User: The target is a bacterial DUF465 domain-containing protein: MATLARSCVLLIPPTAKQEDATMQSAHLTALEAKHATLDRQISVETHRPAPDQSLLSSLKKRKLQVKQEISSL

The starting antibody Fv is: VH: QVQLVQSGAEVKKPGSSVKVSCKASGYIFTDHVIHWVRQAPGQGLEWIGVINPHFGKTAYNQKFKGRATITADKSTSTAYMELSSLRSEDTAVYYCARPDDNLLEDIHIMGVWGQGTLVTVSS VL: QIQLTQSPSSLSASVGDRVTITCSASSSVNYIYWYQQKPGKAPKAWIYKTSNLQSGVPSRFSGSGSGTDYTLTISSLQPEDFATYYCQQDSSDPYTFGGGTKVEIK

The predicted pose of the binder on its target:
């Protein structure tokens, strides 16, 4: 956390981001739904008799990407 | 076969409330959000809000916040939109819609629509 | 709130004509989505993320654009293309639609 970042906060962008995050509630809602669906699909594939490791890797990568998007809001 | 089936048309008086249902089938209900969109006669489309049925989380168009309430019942795979303090300008066809996303692709477009529910508000 | 302004609001064209519909956003958006709606029917998903055709959409349709200016083009208009076309953005709450472009066949 740099001292110069606090002066940028006072110039609207962080306040606008907080207002934008509130105004992006639909986007956050959609991302949370996607994250939960990926979590469920990973569980389903993991418990199959012969899990597809390539699919699991792709699902876990996608789940991480969605989590990162949620965190950046 | 993915399907959204809505409740039937309603005629309401000003000041009353309406609650429209949207029953989902052919997919796991909690896997996708449900949007609500309306269209006044001869007019364009207007987004009302969205629900994530898994967590019950909602987001609303500020225009409708305070009057619109979107809910979901996981046990019946049904979403609901209730609009209170009805006015004549609320006369519209109300749609529920689901994104067309698949497991690894983010398509986002509303690809599955209910048949629409006409709500008429008249004295 | 991001306004989407579609132009023209309506048009009449002959079979075989090239038709271009524009969608202008009041501020930059990441993507535009297009829907086709015929009278008495729910909207149909048509073009997602600016340029990707939904399954079953004829290749005479295309979408393009970036920033604030987007287009839907029909390279050779067919009788079944008469409909109203709506653009939509999901970059900022509330999600908003354009006012629609009604396409009529002469």
């Amino acid at each position: 956390m740099a001292t110069l970042a606090r002066s940028c906060v006072l110039l609207i962008p962080p306040t606008a981001k907080q207002e934008d995050a509130t105004m992006q509630s639909a986007h956050l809602t959609a991302l949370e739904a996607k994250h939960a669906t990926l979590d469920r699909q990973i569980s389903v594939e993991t418990h199959r008799p012969a899990p597809d490791q390539s699919l699991l890797s792709s699902l876990k990568k996608r789940k991480l990407q969605v989590k990162q998007e949620i965190s950046s809001l | 076969q993915v399907q959204l089936v809505q409740s039937g048309a309603e005629v309401k008086k000003p000041g009353s409330s309406v609650k429209v249902s949207c029953k989902a089938s052919g997919y796991i209900f909690t896997d996708h959000v449900i949007h609500w969109v309306r269209q006044a006669p001869g007019q364009g489309l207007e987004w009302i809000g969205v629900i994530n049925p898994h967590f019950g989380k909602t987001a609303y168009n500020q225009k409708f916040k305070g009057r619109a309430t979107i809910t979901a019942d996981k046990s019946t795979s049904t979403a609901y939109m209730e609009l209170s303090s009805l006015r004549s300008e609320d006369t519209a066809v109300y749609y529920c819609a689901r994104p067309d996303d698949n497991l690894l692709e983010d398509i986002h477009i509303m690809g599955v629509w209910g048949q629409g529910t006409l709500v008429t508000v008249s004295s | 709130q991001i306004q989407l302004t579609q132009s023209p609001s309506s048009l009449s064209a002959s079979v075989g004509d090239r038709v271009t519909i524009t969608c202008s956003a009041s501020s930059s958006v990441n993507y535009i989505y297009w829907y086709q709606q015929k009278p008495g029917k729910a909207p149909k998903a048509w073009i997602y993320k600016t340029s990707n055709l939904q399954s079953g959409v004829p290749s005479r349709f295309s979408g393009s654009g970036s920033g604030t200016d987007y287009t839907l083009t029909i390279s050779s208009l067919q009788p079944e293309d008469f409909a109203t076309y709506y653009c939509q953005q999901d970059s900022s709450d509330p999600y908003t639609f354009g006012g629609g472009t009604k396409v009529e066949i002469k």

Where do they meet?

Advisor: The site is helical, running mainly from target Thr22 to Arg40, with Arg62 nearby. Numbering is sequential along each chain; antibody residues carry VH or VL, and unprefixed residues are the target's. CDR-L3 and CDR-H2 surround Ala26, CDR-H1 reaches Thr37 and Arg40, and CDR-H3 faces Lys34 and Arg62. Every structure and binding outcome here comes from computation rather than experiment.

User: What is the verdict on VH D31T with VH T58D: tighter, looser or the same?

Advisor: Much looser, by prediction. VH Asp31 starts with a salt bridge to Arg40 and a backbone hydrogen bond to Thr37, while VH Thr58 only grazes Thr29. The variant cannot be placed reliably. Losing the charge pair is a plausible cause, though either mutation could be responsible.

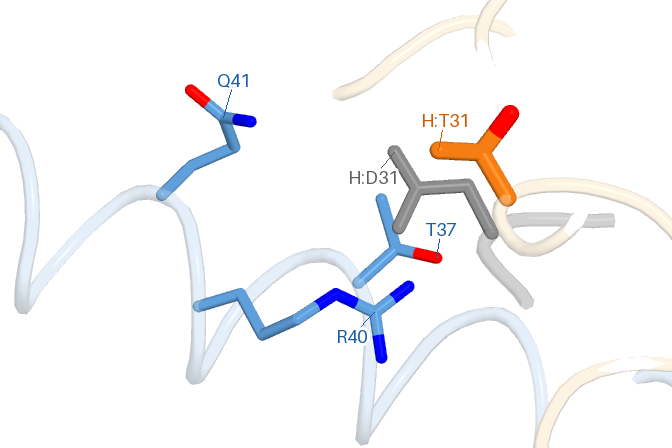
VH D31T is shown near Thr37, Arg40 and Gln41, with the old side chain gray, the new one orange and target residues blue. Only one of the repeated predictions is pictured each time, with dashes for its possible hydrogen bonds; only those that persist from model to model count as bonds in the text.

User: What affinity change is expected from VH D31Y with VH D106E?

Advisor: A predicted decrease, with no dependable bound arrangement. Tyrosine cannot replace the salt bridge to Arg40. Glutamate keeps the charge that VH Asp106 offers Lys34 and Arg62, but its extra length may fit them less well.

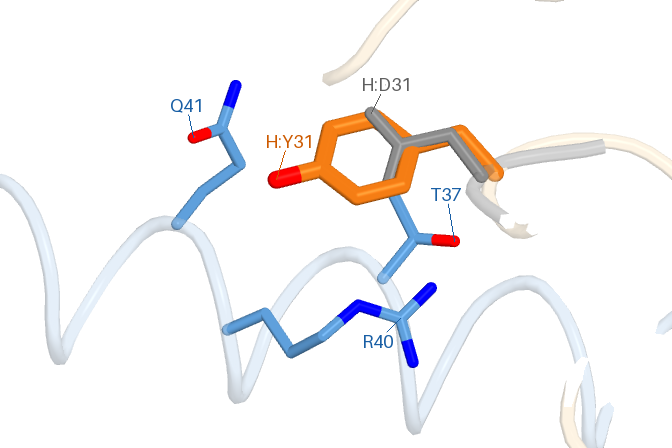
VH D31Y is shown beside Thr37, Arg40 and Gln41.

User: Would VH L103Y with VL D90N disrupt binding?

Advisor: No, predicted binding improves, and this becomes the current lead. VH Leu103 lies against Gln41 and Leu59; tyrosine covers Lys34, Leu38 and Gln41 and makes a backbone hydrogen bond to Arg62. VL Asn90 brushes His27, where aspartate has no lasting contact. VH Ile107 also settles onto Ala30, Leu31 and Lys34. The added packing may outweigh the loss of the salt bridges to Lys34 and of VH His54's contact with Ala36.

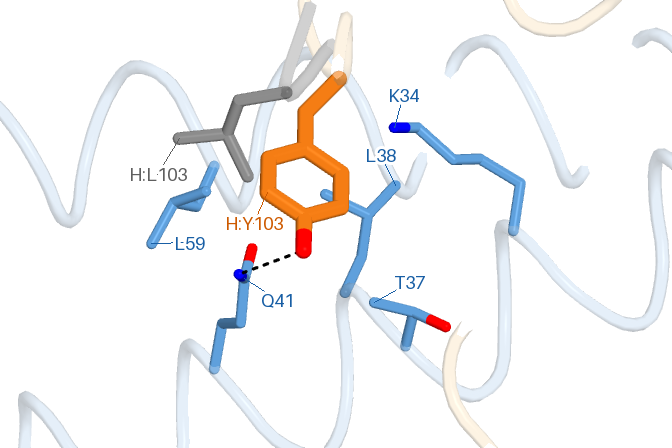
VH L103Y is shown among Lys34, Leu38, Gln41 and Leu59.

User: Should I expect VH Y103L, L104T and E105V with VL D93H to leave binding intact, or change it?

Advisor: Expect a change for the worse. VH Leu103 reaches Leu59 but gives up the tyrosine's contacts, and its mutated neighbours let go of Ser58 and Arg62. VL His93 keeps the hydrogen bond to Ala26's backbone but packs only against Ser25. Thinner contact in both loops may explain the decline.

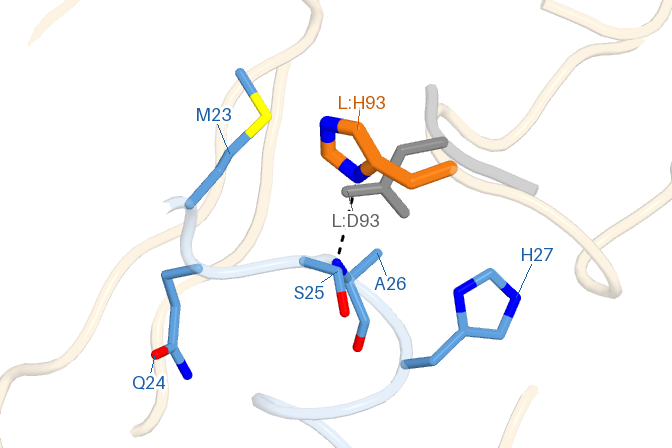
VL D93H is shown along Met23 to His27.

User: Could VH N52K, F55N, Y103S and L104W boost binding?

Advisor: No, predicted binding falls sharply. In the current lead these positions touch Ala33, Ala36, the Leu38 region and Ser58, respectively. No reliable complex emerges, so blaming the replacement of aromatic rings with small polar groups is only a guess.

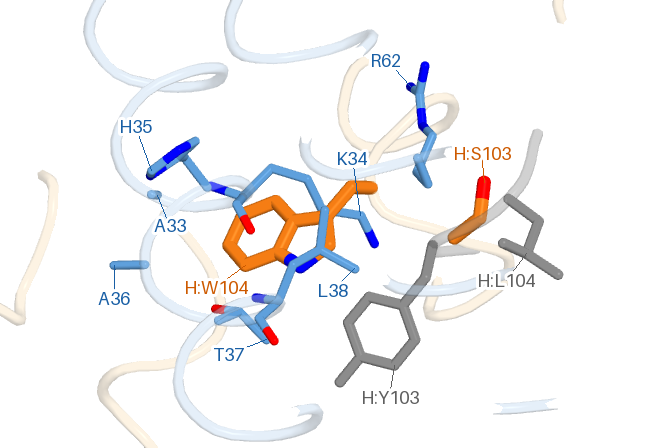
VH L104W and Y103S are overlaid on the earlier pose near Lys34, Leu38 and Arg62.

User: Tighter, looser or the same for VH K57F with VL Y95R?

Advisor: Far looser, as modelled. Phenylalanine cannot keep VH Lys57's salt bridge to Glu32, and arginine puts a charge where VL Tyr95 rests against nonpolar Ala26. Either could hurt, but the variant's placement is too uncertain to tell.

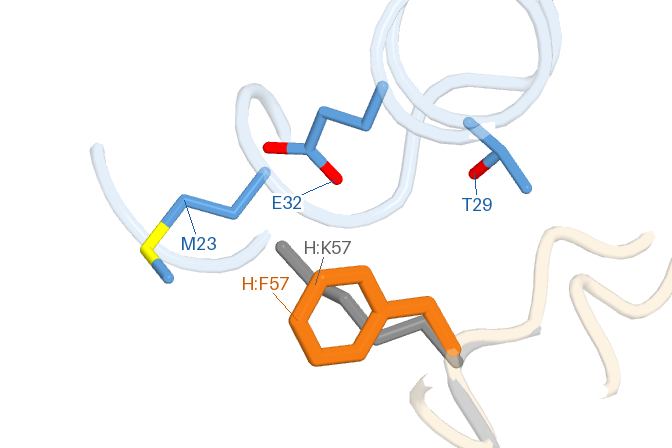
VH K57F is overlaid on the earlier pose near Met23, Thr29 and Glu32.

User: How should affinity respond to VH T30D, Y103L and L104F with VL Y31G?

Advisor: No change to speak of is predicted, so the current lead stays. VH Leu103 retains Leu38, Gln41 and the backbone bond to Arg62, while VH Phe104 extends from Ser58 to Leu59 and Arg62. Gains, including VH Asp101's salt bridge to Lys34, may offset reduced packing by VH Ile107. Neither VH position 30 nor VL position 31 makes steady contact before or after.

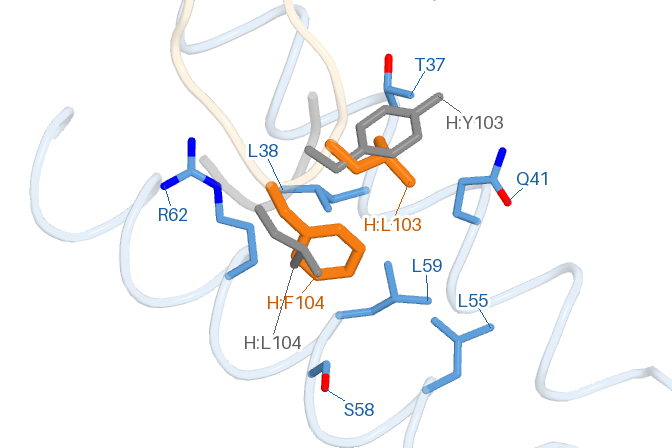
VH Y103L and L104F are shown with Leu38, Gln41, Ser58, Leu59 and Arg62.

User: Would VH D31Y, V50M, T58L and Y103F disrupt binding?

Advisor: Yes, severely, according to the prediction. VH Tyr31 touches Arg40 without a salt bridge, VH Phe103 packs only against Thr37, and VH Lys57 parts from Glu32. VH Met50 adds Ala30 and VH Leu58 gains backbone bonds to Thr22 and Gln24, but these apparently cannot make up for the losses.

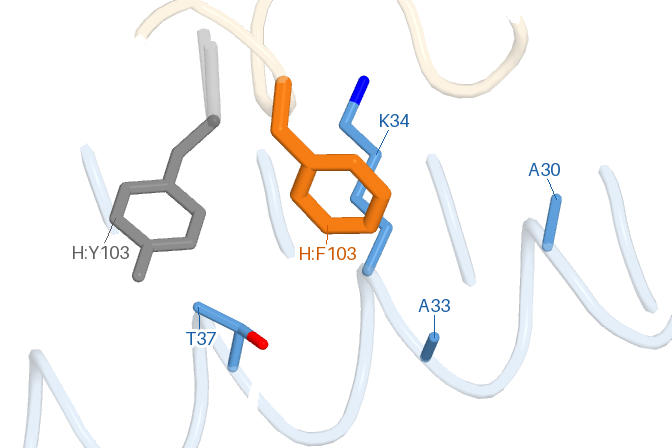
VH Y103F is shown near Ala33, Lys34 and Thr37, with the old binder overlaid on the new pose.

User: Do VH A59Y and L104W leave binding intact, or change it?

Advisor: They are predicted to make it much worse. VH Tyr59 keeps alanine's contacts with Ser25 and Ala26 and adds Gln24. VH Trp104 trades packing against Ser58 for a backbone bond to Arg62. These contacts do not explain so large a drop.

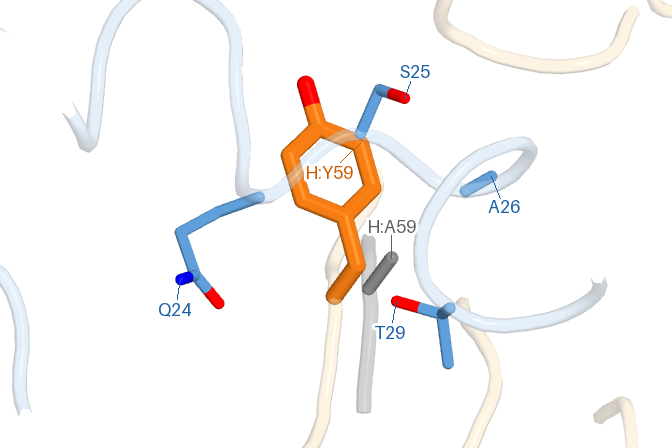
VH A59Y is shown beside Gln24, Ser25, Ala26 and Thr29.

User: Could VH D31E with VH L104F strengthen binding?

Advisor: No, a large loss is predicted, without a trustworthy pose. VH L104F, at the position facing Ser58, also appears in an earlier neutral step, so suspicion falls on VH D31E. Aspartate's short reach may matter at Thr37 and Arg40 as well as its charge, although no step isolates this.

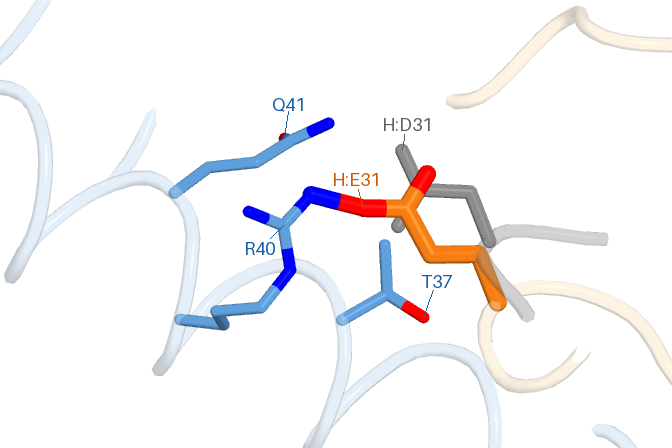
VH D31E is shown with Thr37, Arg40 and Gln41.

User: What is the verdict on VH V50I with VH I51L?

Advisor: Tighter, by prediction, and both carry forward into the current lead. VH Ile50 keeps valine's contacts with Ala26 and Thr29 and also reaches Ala30, suggesting that its extra carbon fills a small nonpolar gap. VH position 51 only skims Thr29 either way. Nearby, VH His54 regains Ala36 and VH Lys57 meets Gln24.

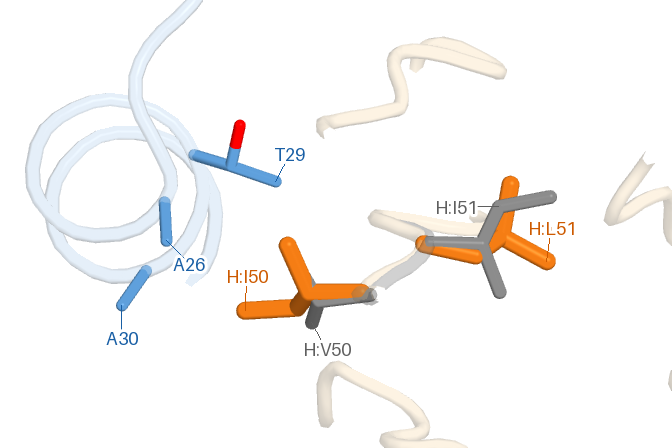
VH V50I and I51L are shown against Ala26, Thr29 and Ala30.

User: What is the expected affinity change for VH N52S, N102E and Y103L with VL V29I?

Advisor: A predicted increase, making this the current lead. VH Ser52 touches Ala33 more lightly than asparagine, and VH Leu103 exchanges tyrosine's Lys34 and Gln41 contacts for a backbone bond to Arg62. VH position 102 still only grazes Lys34, and VL position 29 stays off the target.

Elsewhere, VH Phe55 gains Glu32 and VH Asp101 gains a backbone bond to Lys34, while some packing on Thr29 and Arg40 goes. The smaller serine may let its neighbours settle, and glutamate may suit the positive lysine, but neither can be credited alone.

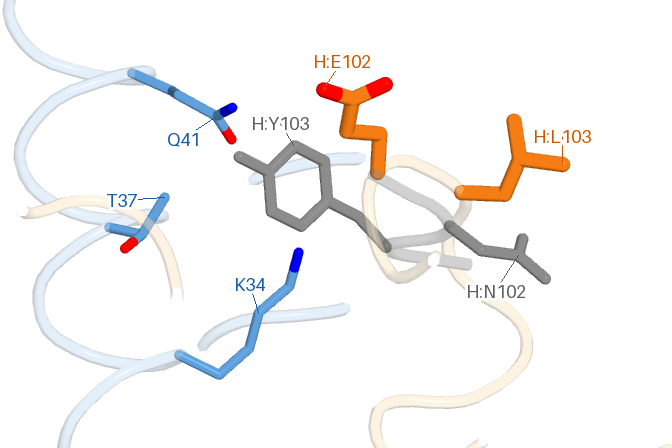
VH Y103L and N102E are shown near Lys34, Thr37 and Gln41.

User: Would VH I50L, E102Y, L103E and D106E disrupt binding?

Advisor: Yes, modelled binding weakens. VH Leu50 misses Ala30, VH Tyr102 leaves Lys34, and VH Glu103 loses the backbone bond to Arg62, which VH Glu106 merely brushes. VH Asp101, VH Ile107 and VH His108 also lose interactions with Lys34, Ala30 and His27, respectively, suggesting that CDR-H3 loosens broadly.

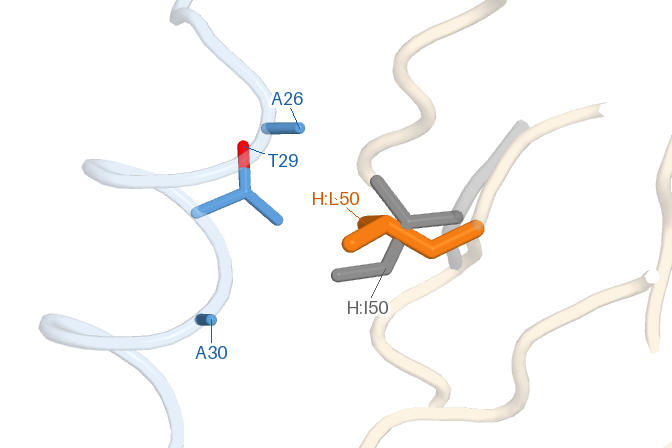
VH I50L is shown beside Ala26, Thr29 and Ala30.

User: Should binding stay intact or change with VH I50V, S52R and L104H plus VL S92G?

Advisor: It is predicted to change greatly for the worse. In the current lead, VH Ile50 reaches Ala30, VH Leu104 holds Arg62 and VL Ser92 skims Met23. Those contacts may suffer, and arginine may crowd the helix near Thr29 and Ala33, but there is no reliable structure to check.

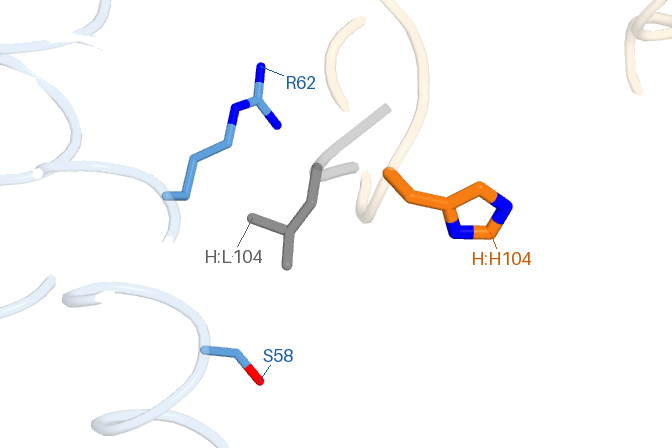
VH L104H is overlaid on the earlier pose beside Ser58 and Arg62.

User: Could VH I50L with VH S52N boost binding?

Advisor: No, the pair is expected to reduce it. Leucine again misses Ala30, so branching appears to matter even at equal size. VH Asn52 regains packing against Ala33 while VH Phe55 loses Glu32, consistent with serine leaving that ring room to settle.

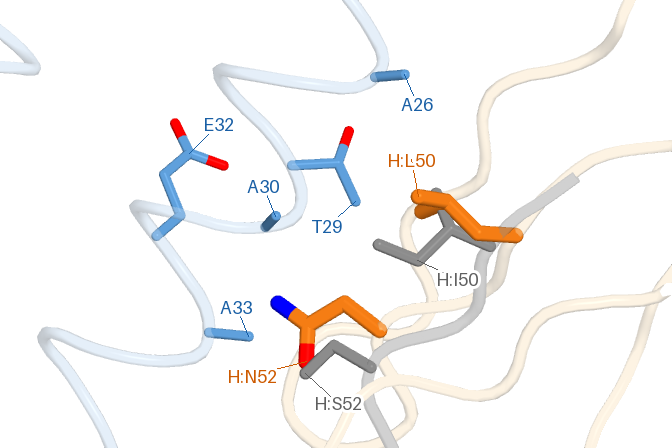
VH I50L and S52N are shown with Ala26, Ala30, Glu32 and Ala33.

User: Tighter, looser or the same for VH I50V, S52N and E102N with VL D90N?

Advisor: Much looser, the prediction says. All restore starting residues. VH Val50 loses Ala30, VL Asp90 lacks asparagine's backbone hydrogen bond to His27, and VH Ile107 leaves Ala30 and Leu31. VH Asn52 packs against Ala33 and VH Asn102 gains a backbone bond to Lys34, yet the patch from His27 to Leu31 seems to matter more.

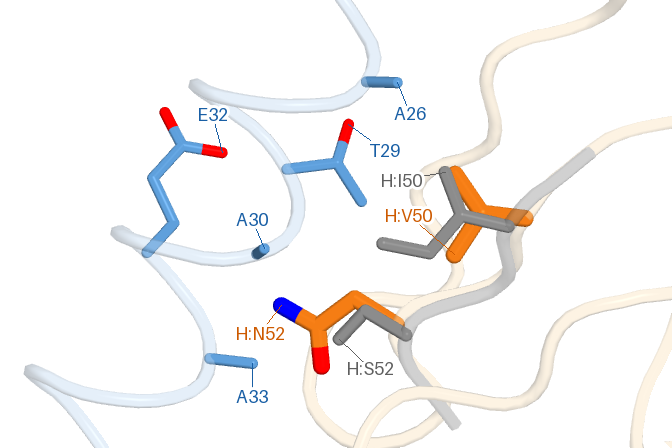
VH I50V and S52N are shown near Ala26, Thr29, Ala30 and Ala33.

User: What should VL D93L and Y95H do to affinity?

Advisor: A large decrease is predicted. VL Asp93 packs around Met23, Gln24 and Ala26 and hydrogen-bonds to the backbone of Met23, Ser25 and Ala26. Leucine touches Ser25 and Ala26 but loses those bonds, and VL His95 loses tyrosine's contact with Ala26. Exposed backbone probably favors a polar partner here.

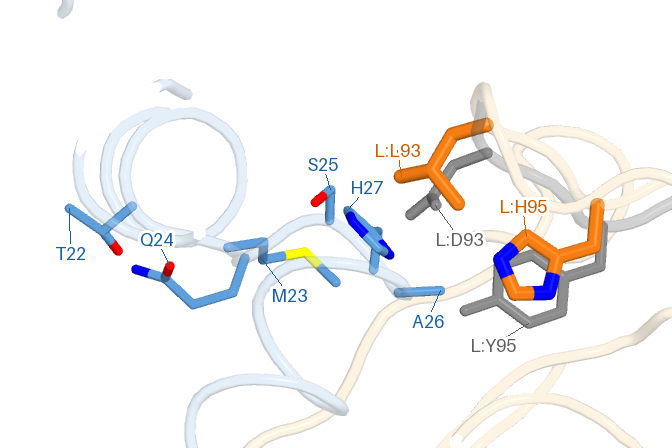
VL D93L and Y95H are shown along Thr22 to His27.

User: Would VH F55L with VH L103G disrupt binding?

Advisor: No, predicted binding looks undisturbed, and the current lead stays. VH Leu55 keeps Glu32 but gives up Ala33 and Ala36, VH His54 also leaves Ala36, and VH Gly103 loses the backbone bond to Arg62. These contacts appear dispensable in this setting.

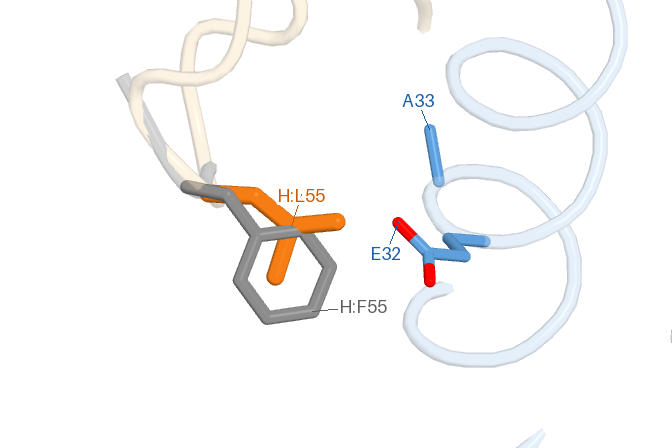
VH F55L is shown near Glu32 and Ala33, with the old binder overlaid on the new pose.

User: Which design comes out best overall?

Advisor: The one carrying VH V50I, I51L, N52S and N102E with VL V29I and D90N. It is predicted to bind far better than the start, with a confidently modelled interface. Its sequence is: VH: QVQLVQSGAEVKKPGSSVKVSCKASGYIFTDHVIHWVRQAPGQGLEWIGILSPHFGKTAYNQKFKGRATITADKSTSTAYMELSSLRSEDTAVYYCARPDDELLEDIHIMGVWGQGTLVTVSS VL: QIQLTQSPSSLSASVGDRVTITCSASSSINYIYWYQQKPGKAPKAWIYKTSNLQSGVPSRFSGSGSGTDYTLTISSLQPEDFATYYCQQNSSDPYTFGGGTKVEIK

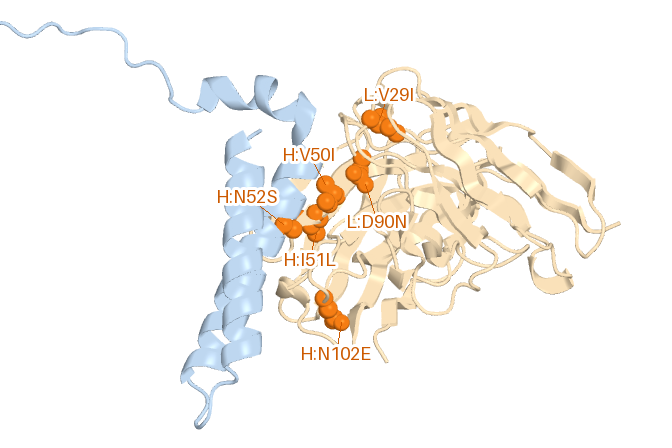
The whole final complex is shown with the target pale blue, the binder pale orange and side chains that differ from the start as orange spheres.

User: What does this target want from a binder?

Advisor: The predictions favor closely fitted nonpolar packing around Ala26, Thr29, Ala30 and Leu31, supplied by VH Trp47, VH Ile50, VH Ile107 and VL Tyr95. Around that centre they favor specific polar partners: VH Asp31 for Thr37 and Arg40, VH Lys57 for Glu32, VL Asn90 and VH His108 for His27, and VL Asp93 for the backbone near Ser25. CDR-H3 adds backbone bonds to Lys34 and Arg62.

Small residues are favored at VH positions 52 and 59, while VH positions 55 and 103 allow some variation. Since every step combines mutations, these preferences are inferences. They argue against replacing VH Asp31 or VL Asp93, giving up Ala30 contact, or trading the Arg40 and Glu32 salt bridges for extra bulk.